# Tuning a minibinder against KstR2

A phenylalanine sits in the middle of a mostly helical patch on KstR2, an HTH-type transcriptional repressor from Actinomycetota. Nonpolar side chains, aspartates and arginines surround it, and an 84-residue minibinder is modeled against this mixed surface.

Target sequence: MDRVAGQVNSRRGELLELAAAMFAERGLRATTVRDIADGAGILSGSLYHHFASKEEMVDELLRGFLDWLFARYRDIVDSTANPLERLQGLFMASFEAIEHHHAQVVIYQDEAQRLASQPRFSYIEDRNKQQRKMWVDVLNQGIEEGYFRPDLDVDLVYRFIRDTTWVSVRWYRPGGPLTAQQVGQQYLAIVLGGITKEGV

Starting binder: SRSDLRDALYLAIFVIFLLYLKNGVKKGGPDKIEMIDIYDQASDALDDLDDDDSDAGDANIARRIEALEEQIANLAAELARARQ

Co-folded model of the target and the binder:
């Protein structure tokens, strides 16, 4: 089904997927349009039929990843689930991204701060602020509703979670003996053990 | 190597998080203030590592990591004694 439905988009999508892998492996600045074309077995001119620039490729990769991630986040925070379940959902969506959007996560972790200073990529800062708000709001509501310890420094907890979760992409590789979801469940158990009220 | 230095800094952040989660700290208490200070030092060192890739810069980061590791060990020992 996907193969047939996306014949034209599948070629462009295949080129983007290849570009993402090369950007993640070699670095964005070290990867040229020619490198990508060579990896795809085509001339650089053929690649330019699909994309105007390397920056367009990166922009499309990051927008697509962030749109996917924040759609998942929004579904979770807008759900009828309790704050504990919503926090668990946000956590596991991050590990889902590490598994199924691995290259985009690597690119984001490596390049997002530098790219955000450019007008084309200014949406990155907006997304960072949105992420912080969603996580902090869930943590605060969990405290208010009695799921989490009332003595938590919510901003500090968010910063710790952010810094210790996404860095996993640097050592985790899809296709090994454990999925990112399995790794995430172990980490989530540790975090929940530290922040939930006794008996919750 | 620089990869080793980066790994050590993230490990320090992770260990401080585990200490925070395990021990709980009083609002405005000295242990919470120290955890935040250690976190900020590690975060600053990560930024400096990315900005300066000289041998002198790497040696500076290595010394800061040693200091952080000592601070973390001392804090962990203090928290363990307080639990007894």
């Amino acid at each position: 089904m996907d193969r047939v439905a996306g014949q034209v988009n599948s070629r462009r999508g295949e080129l983007l997927e290849l570009a993402a892998a090369m950007f993640a492996e070699r670095g964005l600045r070290a990867t040229t349009v020619r490198d990508i074309a060579d990896g795809a077995g085509i001339l650089s001119g053929s690649l330019y039929h699909h994309f105007a620039s390397k920056e367009e490729m990166v922009d499309e990769l990051l927008r697509g990843f962030l749109d996917w991630l924040f759609a998942r986040y929004r579904d979770i925070v807008d759900s009828t689930a309790n704050p504990l379940e919503r926090l668990q959902g946000l956590f596991m969506a991050s590990f889902e991204a590490i598994e199924h959007h691995h290259a985009q996560v690597v690119i984001y972790q490596d390049e997002a701060q530098r790219l955000a200073s450019q007008p084309r990529f200014s949406y990155i800062e907006d997304r960072n602020k949105q992420q912080r708000k969603m996580w902090v709001d869930v943590l605060n509501q969990g405290i208010e509703e009695g799921y989490f310890r009332p003595d938590l420094d919510v901003d500090l907890v968010y910063r710790f979670i952010r810094d210790t979760t996404w860095v996993s992409v640097r050592w985790y590789r899809p296709g090994g003996p454990l999925t990112a979801q399995q790794v995430g469940q172990q980490y989530l158990a540790i975090v929940l053990g530290g922040i939930t009220k006794e008996g919750v | 190597s620089r990869s080793d230095l980066r790994d050590a800094l993230y490990l320090a952040i992770f260990v401080i998080f585990l200490l925070y989660l395990k021990n709980g700290v009083k609002k405005g208490g000295p242990d919470k203030i120290e955890m935040i200070d250690i976190y900020d030092q590690a975060s600053d060192a990560l930024d400096d590592l990315d900005d300066d890739d000289s041998d002198a810069g790497d040696a500076n980061i290595a010394r800061r990591i040693e200091a952080l590791e000592e601070q973390i060990a001392n804090l962990a020992a203090e928290l363990a004694r307080a639990r007894q």

That phenylalanine is the target's Phe160. The binder meets it with Ile13, Ile16 and Phe17 from helix 1 and Tyr39 from helix 2. Every structure here is computed, and each verdict on binding is a prediction drawn from a modeled interface rather than a measurement. Each round alters the baseline, meaning the best design so far, and is compared with it.

Round 1. L21V, in helix 1, is predicted to weaken binding. The binder's Leu21 rests against the target's Gly194, and valine keeps that contact while adding a backbone hydrogen bond to the target's Arg149. The contacts alone do not explain the loss, though valine's shorter reach and poorer fit to helices may contribute. Leucine stays.

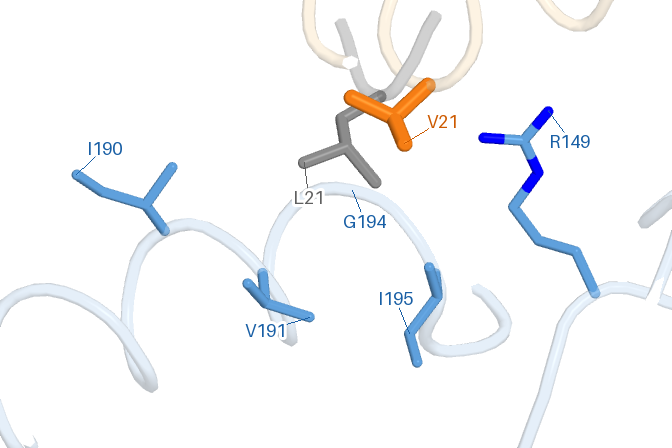
L21V near the target's Arg149, Val191 and Gly194, with the old side chain gray, the new one orange and target residues blue. Only one of the repeated predictions is pictured each time, with dashes for its possible hydrogen bonds; the discussion ignores those that don't recur across predictions.

Round 2. Y20A, also in helix 1, underperforms badly in silico. The binder's Tyr20 lies against the target's Leu152, Leu156 and Val157 and hydrogen-bonds to the backbone of Asp153. With alanine, the binder cannot be placed reliably. A methyl group presumably replaces neither the ring's broad surface nor its hydroxyl, and the baseline keeps tyrosine.

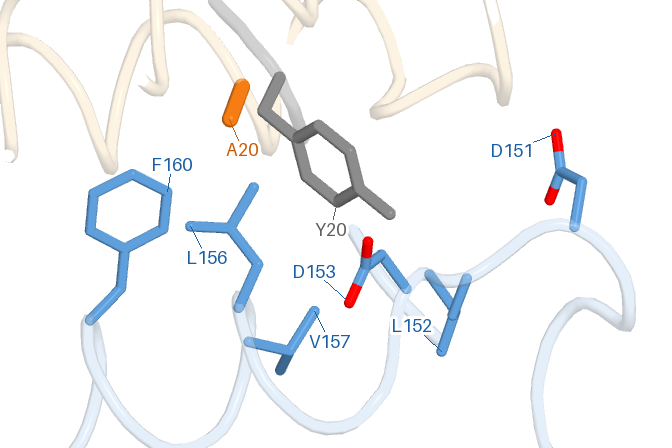
Y20A beside the target's Leu152, Asp153, Leu156 and Val157.

Round 3. With Y39W in helix 2, predicted binding weakens. Tyrosine lies along the target's Arg159, Phe160 and Asp163 and hydrogen-bonds to that aspartate. Tryptophan does the same, and the binder's Phe17 even gains contact with the target's Thr164. No lost contact accounts for the result, so perhaps the larger ring fits less comfortably. The substitution is dropped.

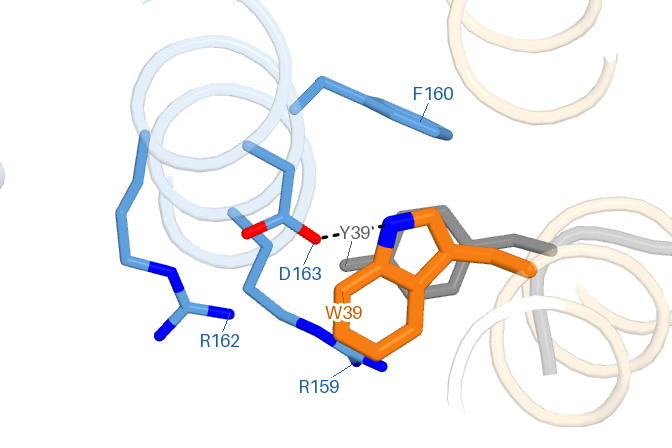
Y39W with the target's Arg159, Phe160, Arg162 and Asp163.

Round 4. I16L, in helix 1, is predicted to strengthen binding greatly. Both isomers touch the target's Phe160, but with leucine present the binder's Met35 reaches that ring too. Leucine branches farther from the backbone and generally suits helices better, which may let the binder settle more closely around the ring. This variant becomes the baseline.

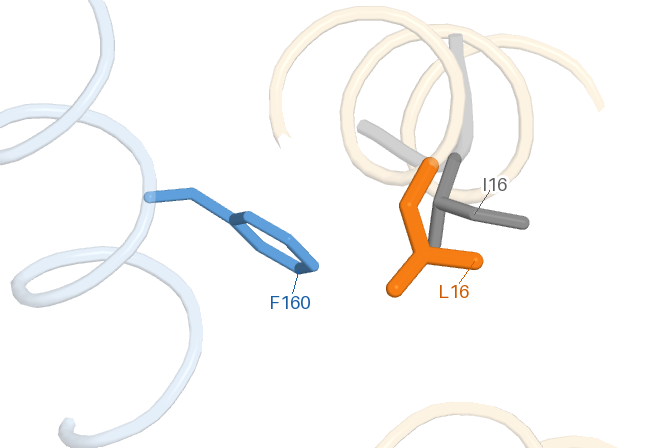
I16L next to the target's Phe160.

Round 5. I33R and Y39R, made together in helix 2, underperform by a wide margin in silico. Position 33 has no lasting contact with the target in either form. The binder's Tyr39 hydrogen-bonds to the target's Arg162 and Asp163 in this baseline. Arginine forms a salt bridge with Asp163 but brings positive charge close to Arg159 and Arg162, and the binder's Met35 loses its contact. Repulsion is plausible, although the pair cannot show which substitution is responsible. Neither is kept.

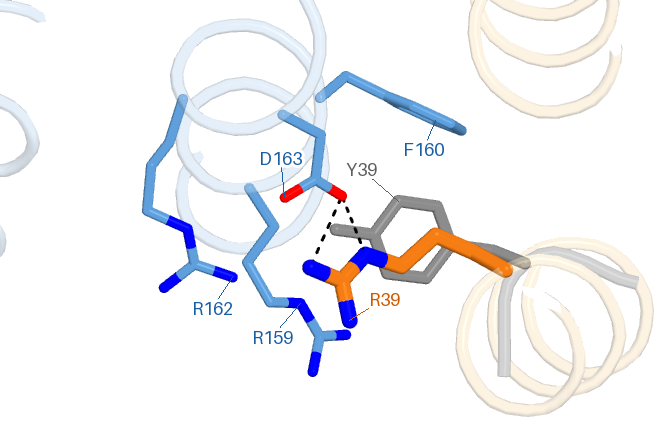
Y39R among the target's Arg159, Phe160, Arg162 and Asp163.

Round 6. L16R sharply weakens predicted binding. Leucine sits against the target's Phe160, whereas the arginine variant yields no dependable model of the complex. A charged group is costly to remove from water, and this nonpolar spot probably offers little in return. Leu16 remains in the baseline.

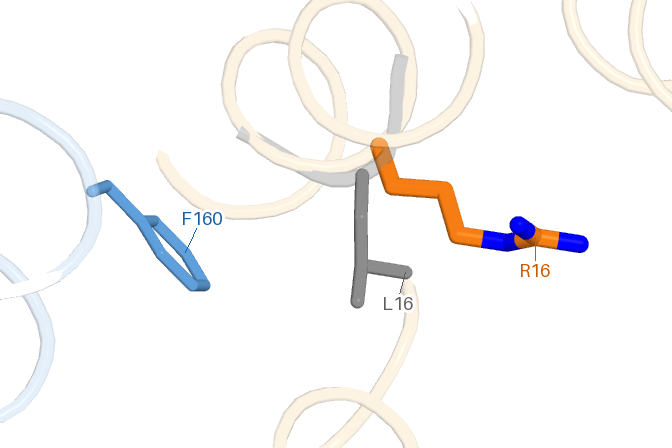
L16R beside the target's Phe160.

Round 7. Pairing L16I with L68F in helix 3 is predicted to weaken binding substantially. Isoleucine still touches the target's Phe160, but the binder's Met35 no longer does, and neither residue at position 68 engages the target consistently. Undoing round 4 is the likely cause, though an added effect from L68F cannot be excluded. Both are discarded.

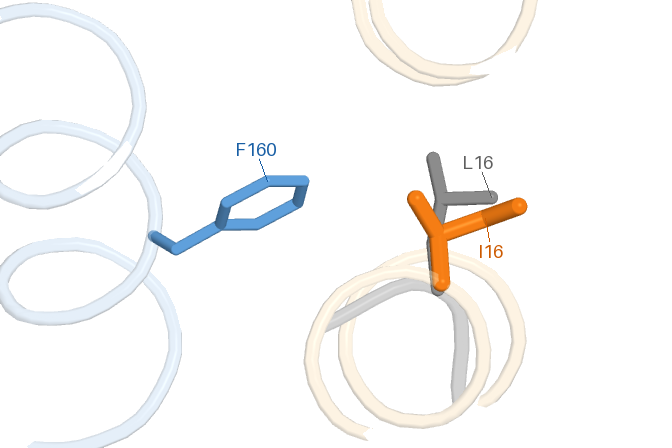
L16I against the target's Phe160.

Round 8. F17L, in helix 1, heavily underperforms the baseline in silico. The binder's Phe17 spans the target's Phe160, Ile161, Tyr187 and Val191. Leucine keeps the aromatic partners but loses Ile161 and Val191, suggesting that a side chain must be large enough to fill this hydrophobic patch. Phenylalanine is retained.

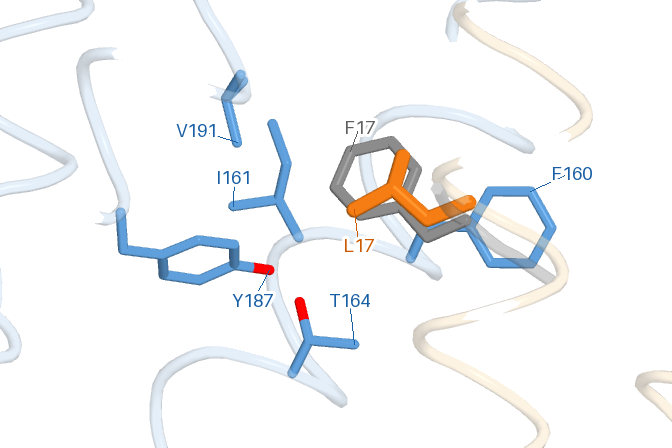
F17L with the target's Phe160, Ile161, Tyr187 and Val191.

Round 9. R6D and Y20R, both in helix 1, together weaken predicted binding severely. The binder's Arg6 lies against the similarly charged Arg170 of the target, so aspartate looks helpful on paper. The binder's Tyr20, however, covers the target's nonpolar Leu152, Leu156, Val157 and Phe160, an awkward setting for arginine. No reliable complex emerges. Round 2 makes the loss of tyrosine a suspect, but the two effects are not separated, and the baseline stands.

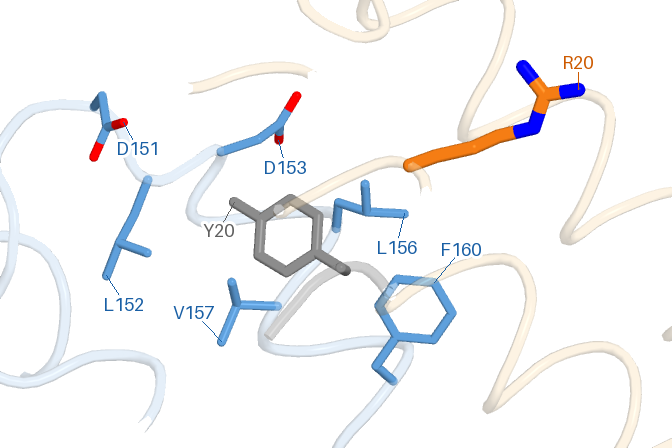
Y20R laid onto the earlier design's pose, near the target's Leu152, Asp153, Leu156 and Val157.

Round 10. I36R, in helix 2, outperforms the baseline in silico. Isoleucine rests on the target's Leu156, which arginine only grazes, and the binder's Met35 slips away from the target's Phe160. The gains appear in a binder loop, where Lys26 meets the target's Asp151 and Lys27 meets its Leu152 and Asp153. The benefit may therefore be indirect, perhaps helped by extra positive charge near an acidic stretch of the target. Arg36 is carried forward.

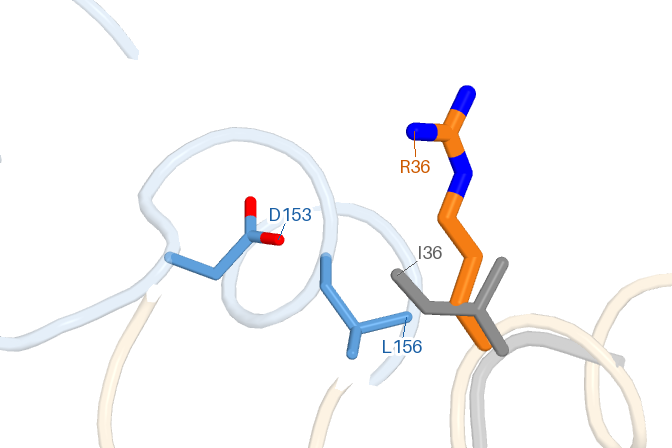
I36R near the target's Asp153 and Leu156.

Round 11. F17V is predicted to weaken binding drastically. Where phenylalanine reaches the target's Phe160, Ile161, Tyr187 and Val191, valine leaves the binder without a trustworthy placement. It is smaller even than the leucine of round 8 and probably leaves much of the patch uncovered. The baseline is unchanged.

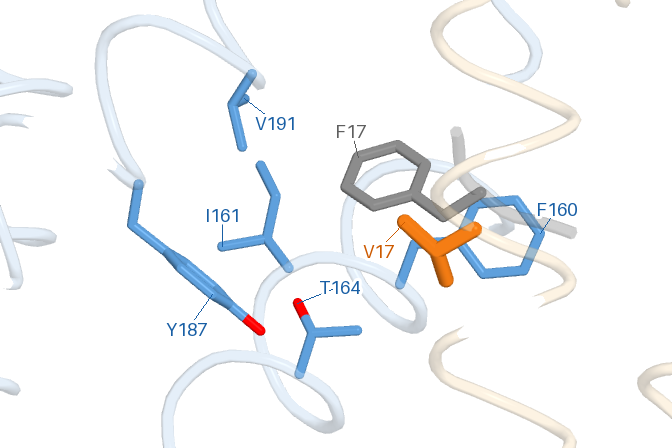
F17V facing the target's Phe160, Ile161, Tyr187 and Val191.

Round 12. D50N, in helix 2, leaves predicted binding about the same. Aspartate and asparagine both merely brush the target's Gln113. Elsewhere, the binder's Asp52 gains a salt bridge with the target's Arg29, while the binder's Lys26 and Lys27 lose the target's Asp151 and Asp153, respectively. These shifts may offset each other, and the substitution is not adopted.

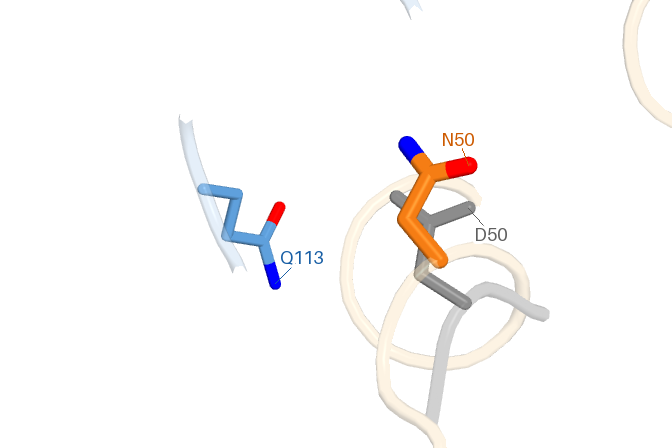
D50N near the target's Gln113.

Round 13. D47Y, also in helix 2, roughly matches the baseline in silico. Aspartate hardly reaches the target's Gln113, while tyrosine lies against it and adds a backbone hydrogen bond. Extra contact with this polar residue seems to be worth little, possibly because water already serves it well. The binder keeps Asp47.

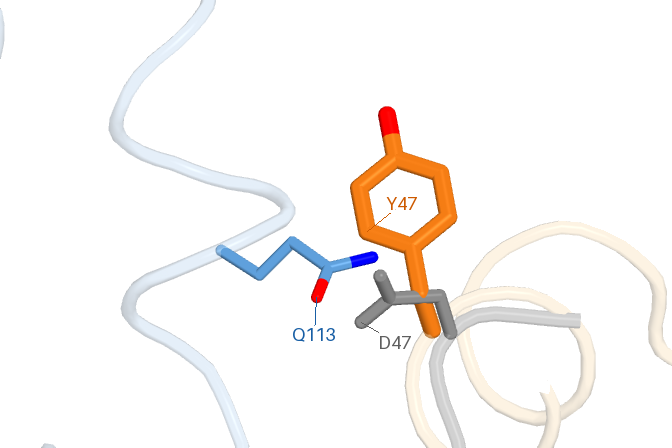
D47Y beside the target's Gln113.

Round 14. With F17Y, the design underperforms dramatically in silico. Phenylalanine's contacts with the target's Phe160, Ile161, Tyr187 and Val191 give way to a complex too uncertain to interpret. The only addition is a hydroxyl, which may crowd the patch or be buried without a partner. Phe17 stays in the binder.

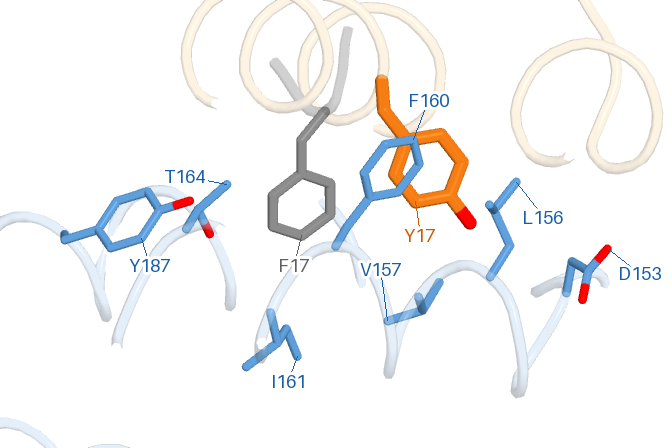
F17Y laid onto the earlier design's pose, with the target's Val157, Phe160, Ile161 and Tyr187.

Round 15. D47G makes no appreciable difference to predicted binding. Glycine, like aspartate, has only glancing contact with the target's Gln113. Since neither enlarging nor removing the side chain matters much, this position appears to contribute little. The baseline carries on as it is.

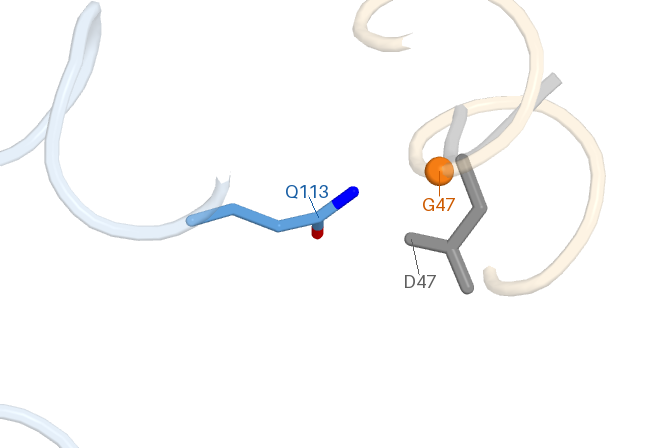
D47G next to the target's Gln113.

Round 16. Y39R, now on its own, is predicted to weaken binding greatly. Tyrosine lies against the target's Leu156, Arg159, Phe160 and Asp163, with hydrogen bonds to Arg162 and Asp163. The arginine variant finds no convincing position on the target. This substitution alone is thus enough for a large loss on the current baseline, plausibly because it removes the ring and puts positive charge between target arginines. It is set aside.

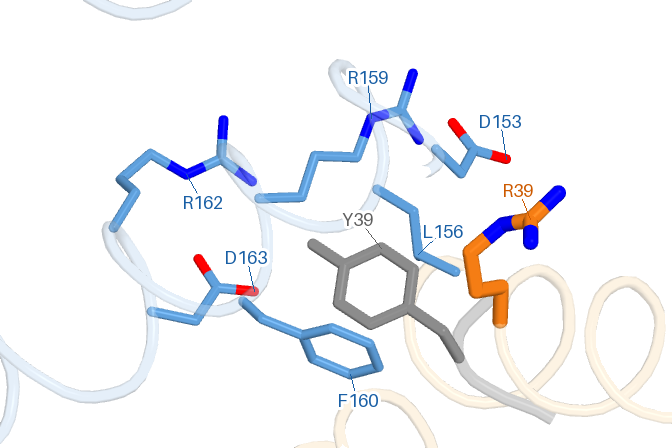
Y39R laid onto the earlier design's pose, among the target's Arg159, Phe160, Arg162 and Asp163.

Round 17. G29S in the loop and S43R in helix 2 together strengthen predicted binding. Position 29 has no persistent target contact before or after. The binder's Ser43 has none either, but arginine there forms a salt bridge with the target's Asp163, despite lying near its Arg162. That bridge, added with the binder's Tyr39 still present, is a plausible explanation, although neither substitution is tested alone. Both enter the baseline.

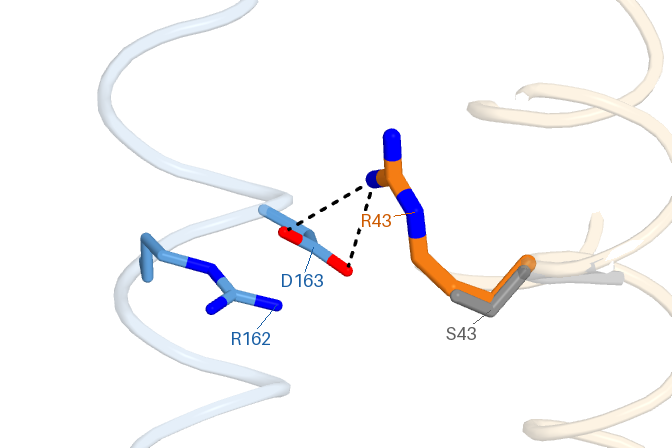
S43R with the target's Arg162 and Asp163.

Round 18. A82R, in helix 3, performs on a par with the baseline in silico. Neither side chain holds a contact with the target, which probably explains the indifference. A backbone hydrogen bond between the binder's Val25 and the target's Arg149 disappears at no evident cost. Alanine is kept.

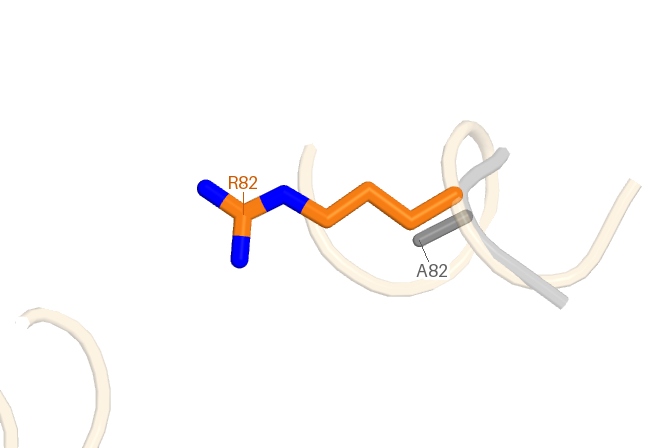
A82R, with no target residue close enough to be drawn.

The best design overall is the one from round 17. It carries I16L, G29S, I36R and S43R, far outperforms the start in silico, and has a confidently modeled interface.

Final binder: SRSDLRDALYLAIFVLFLLYLKNGVKKGSPDKIEMRDIYDQARDALDDLDDDDSDAGDANIARRIEALEEQIANLAAELARARQ

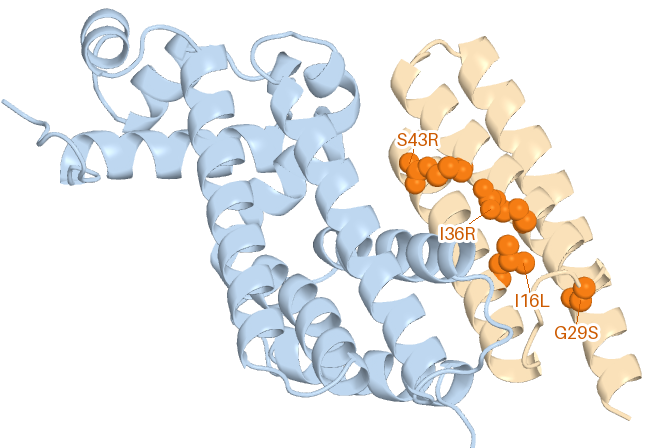
The whole final complex, with the target pale blue, the binder pale orange and the side chains that differ from the start as orange spheres.

Against KstR2, the predictions favor a closely fitted nonpolar core around the target's Phe160. Binder position 16 does best with leucine, well ahead of isoleucine or arginine. Position 17 calls for phenylalanine, with leucine, valine and tyrosine all far behind. Tyrosines at 20 and 39 each combine ring packing with hydrogen bonding, and leucine is preferred to valine at 21. The binder's Tyr10, Ile13 and Phe14 extend this surface, though no round varies them.

Around that core, the models favor positive side chains within reach of the target's aspartates. In the final complex, the binder's Lys32, Arg36 and Arg43 form salt bridges with the target's Asp153, Asp155 and Asp163, respectively. Binder positions 47, 50 and 82 tolerate the substitutions tried without benefiting from them. The changes to avoid, by these predictions, are shrinking the aromatic residues at 17 and 20, adding a hydroxyl at 17, enlarging the ring at 39, and putting arginine in place of the side chains that surround the target's Phe160.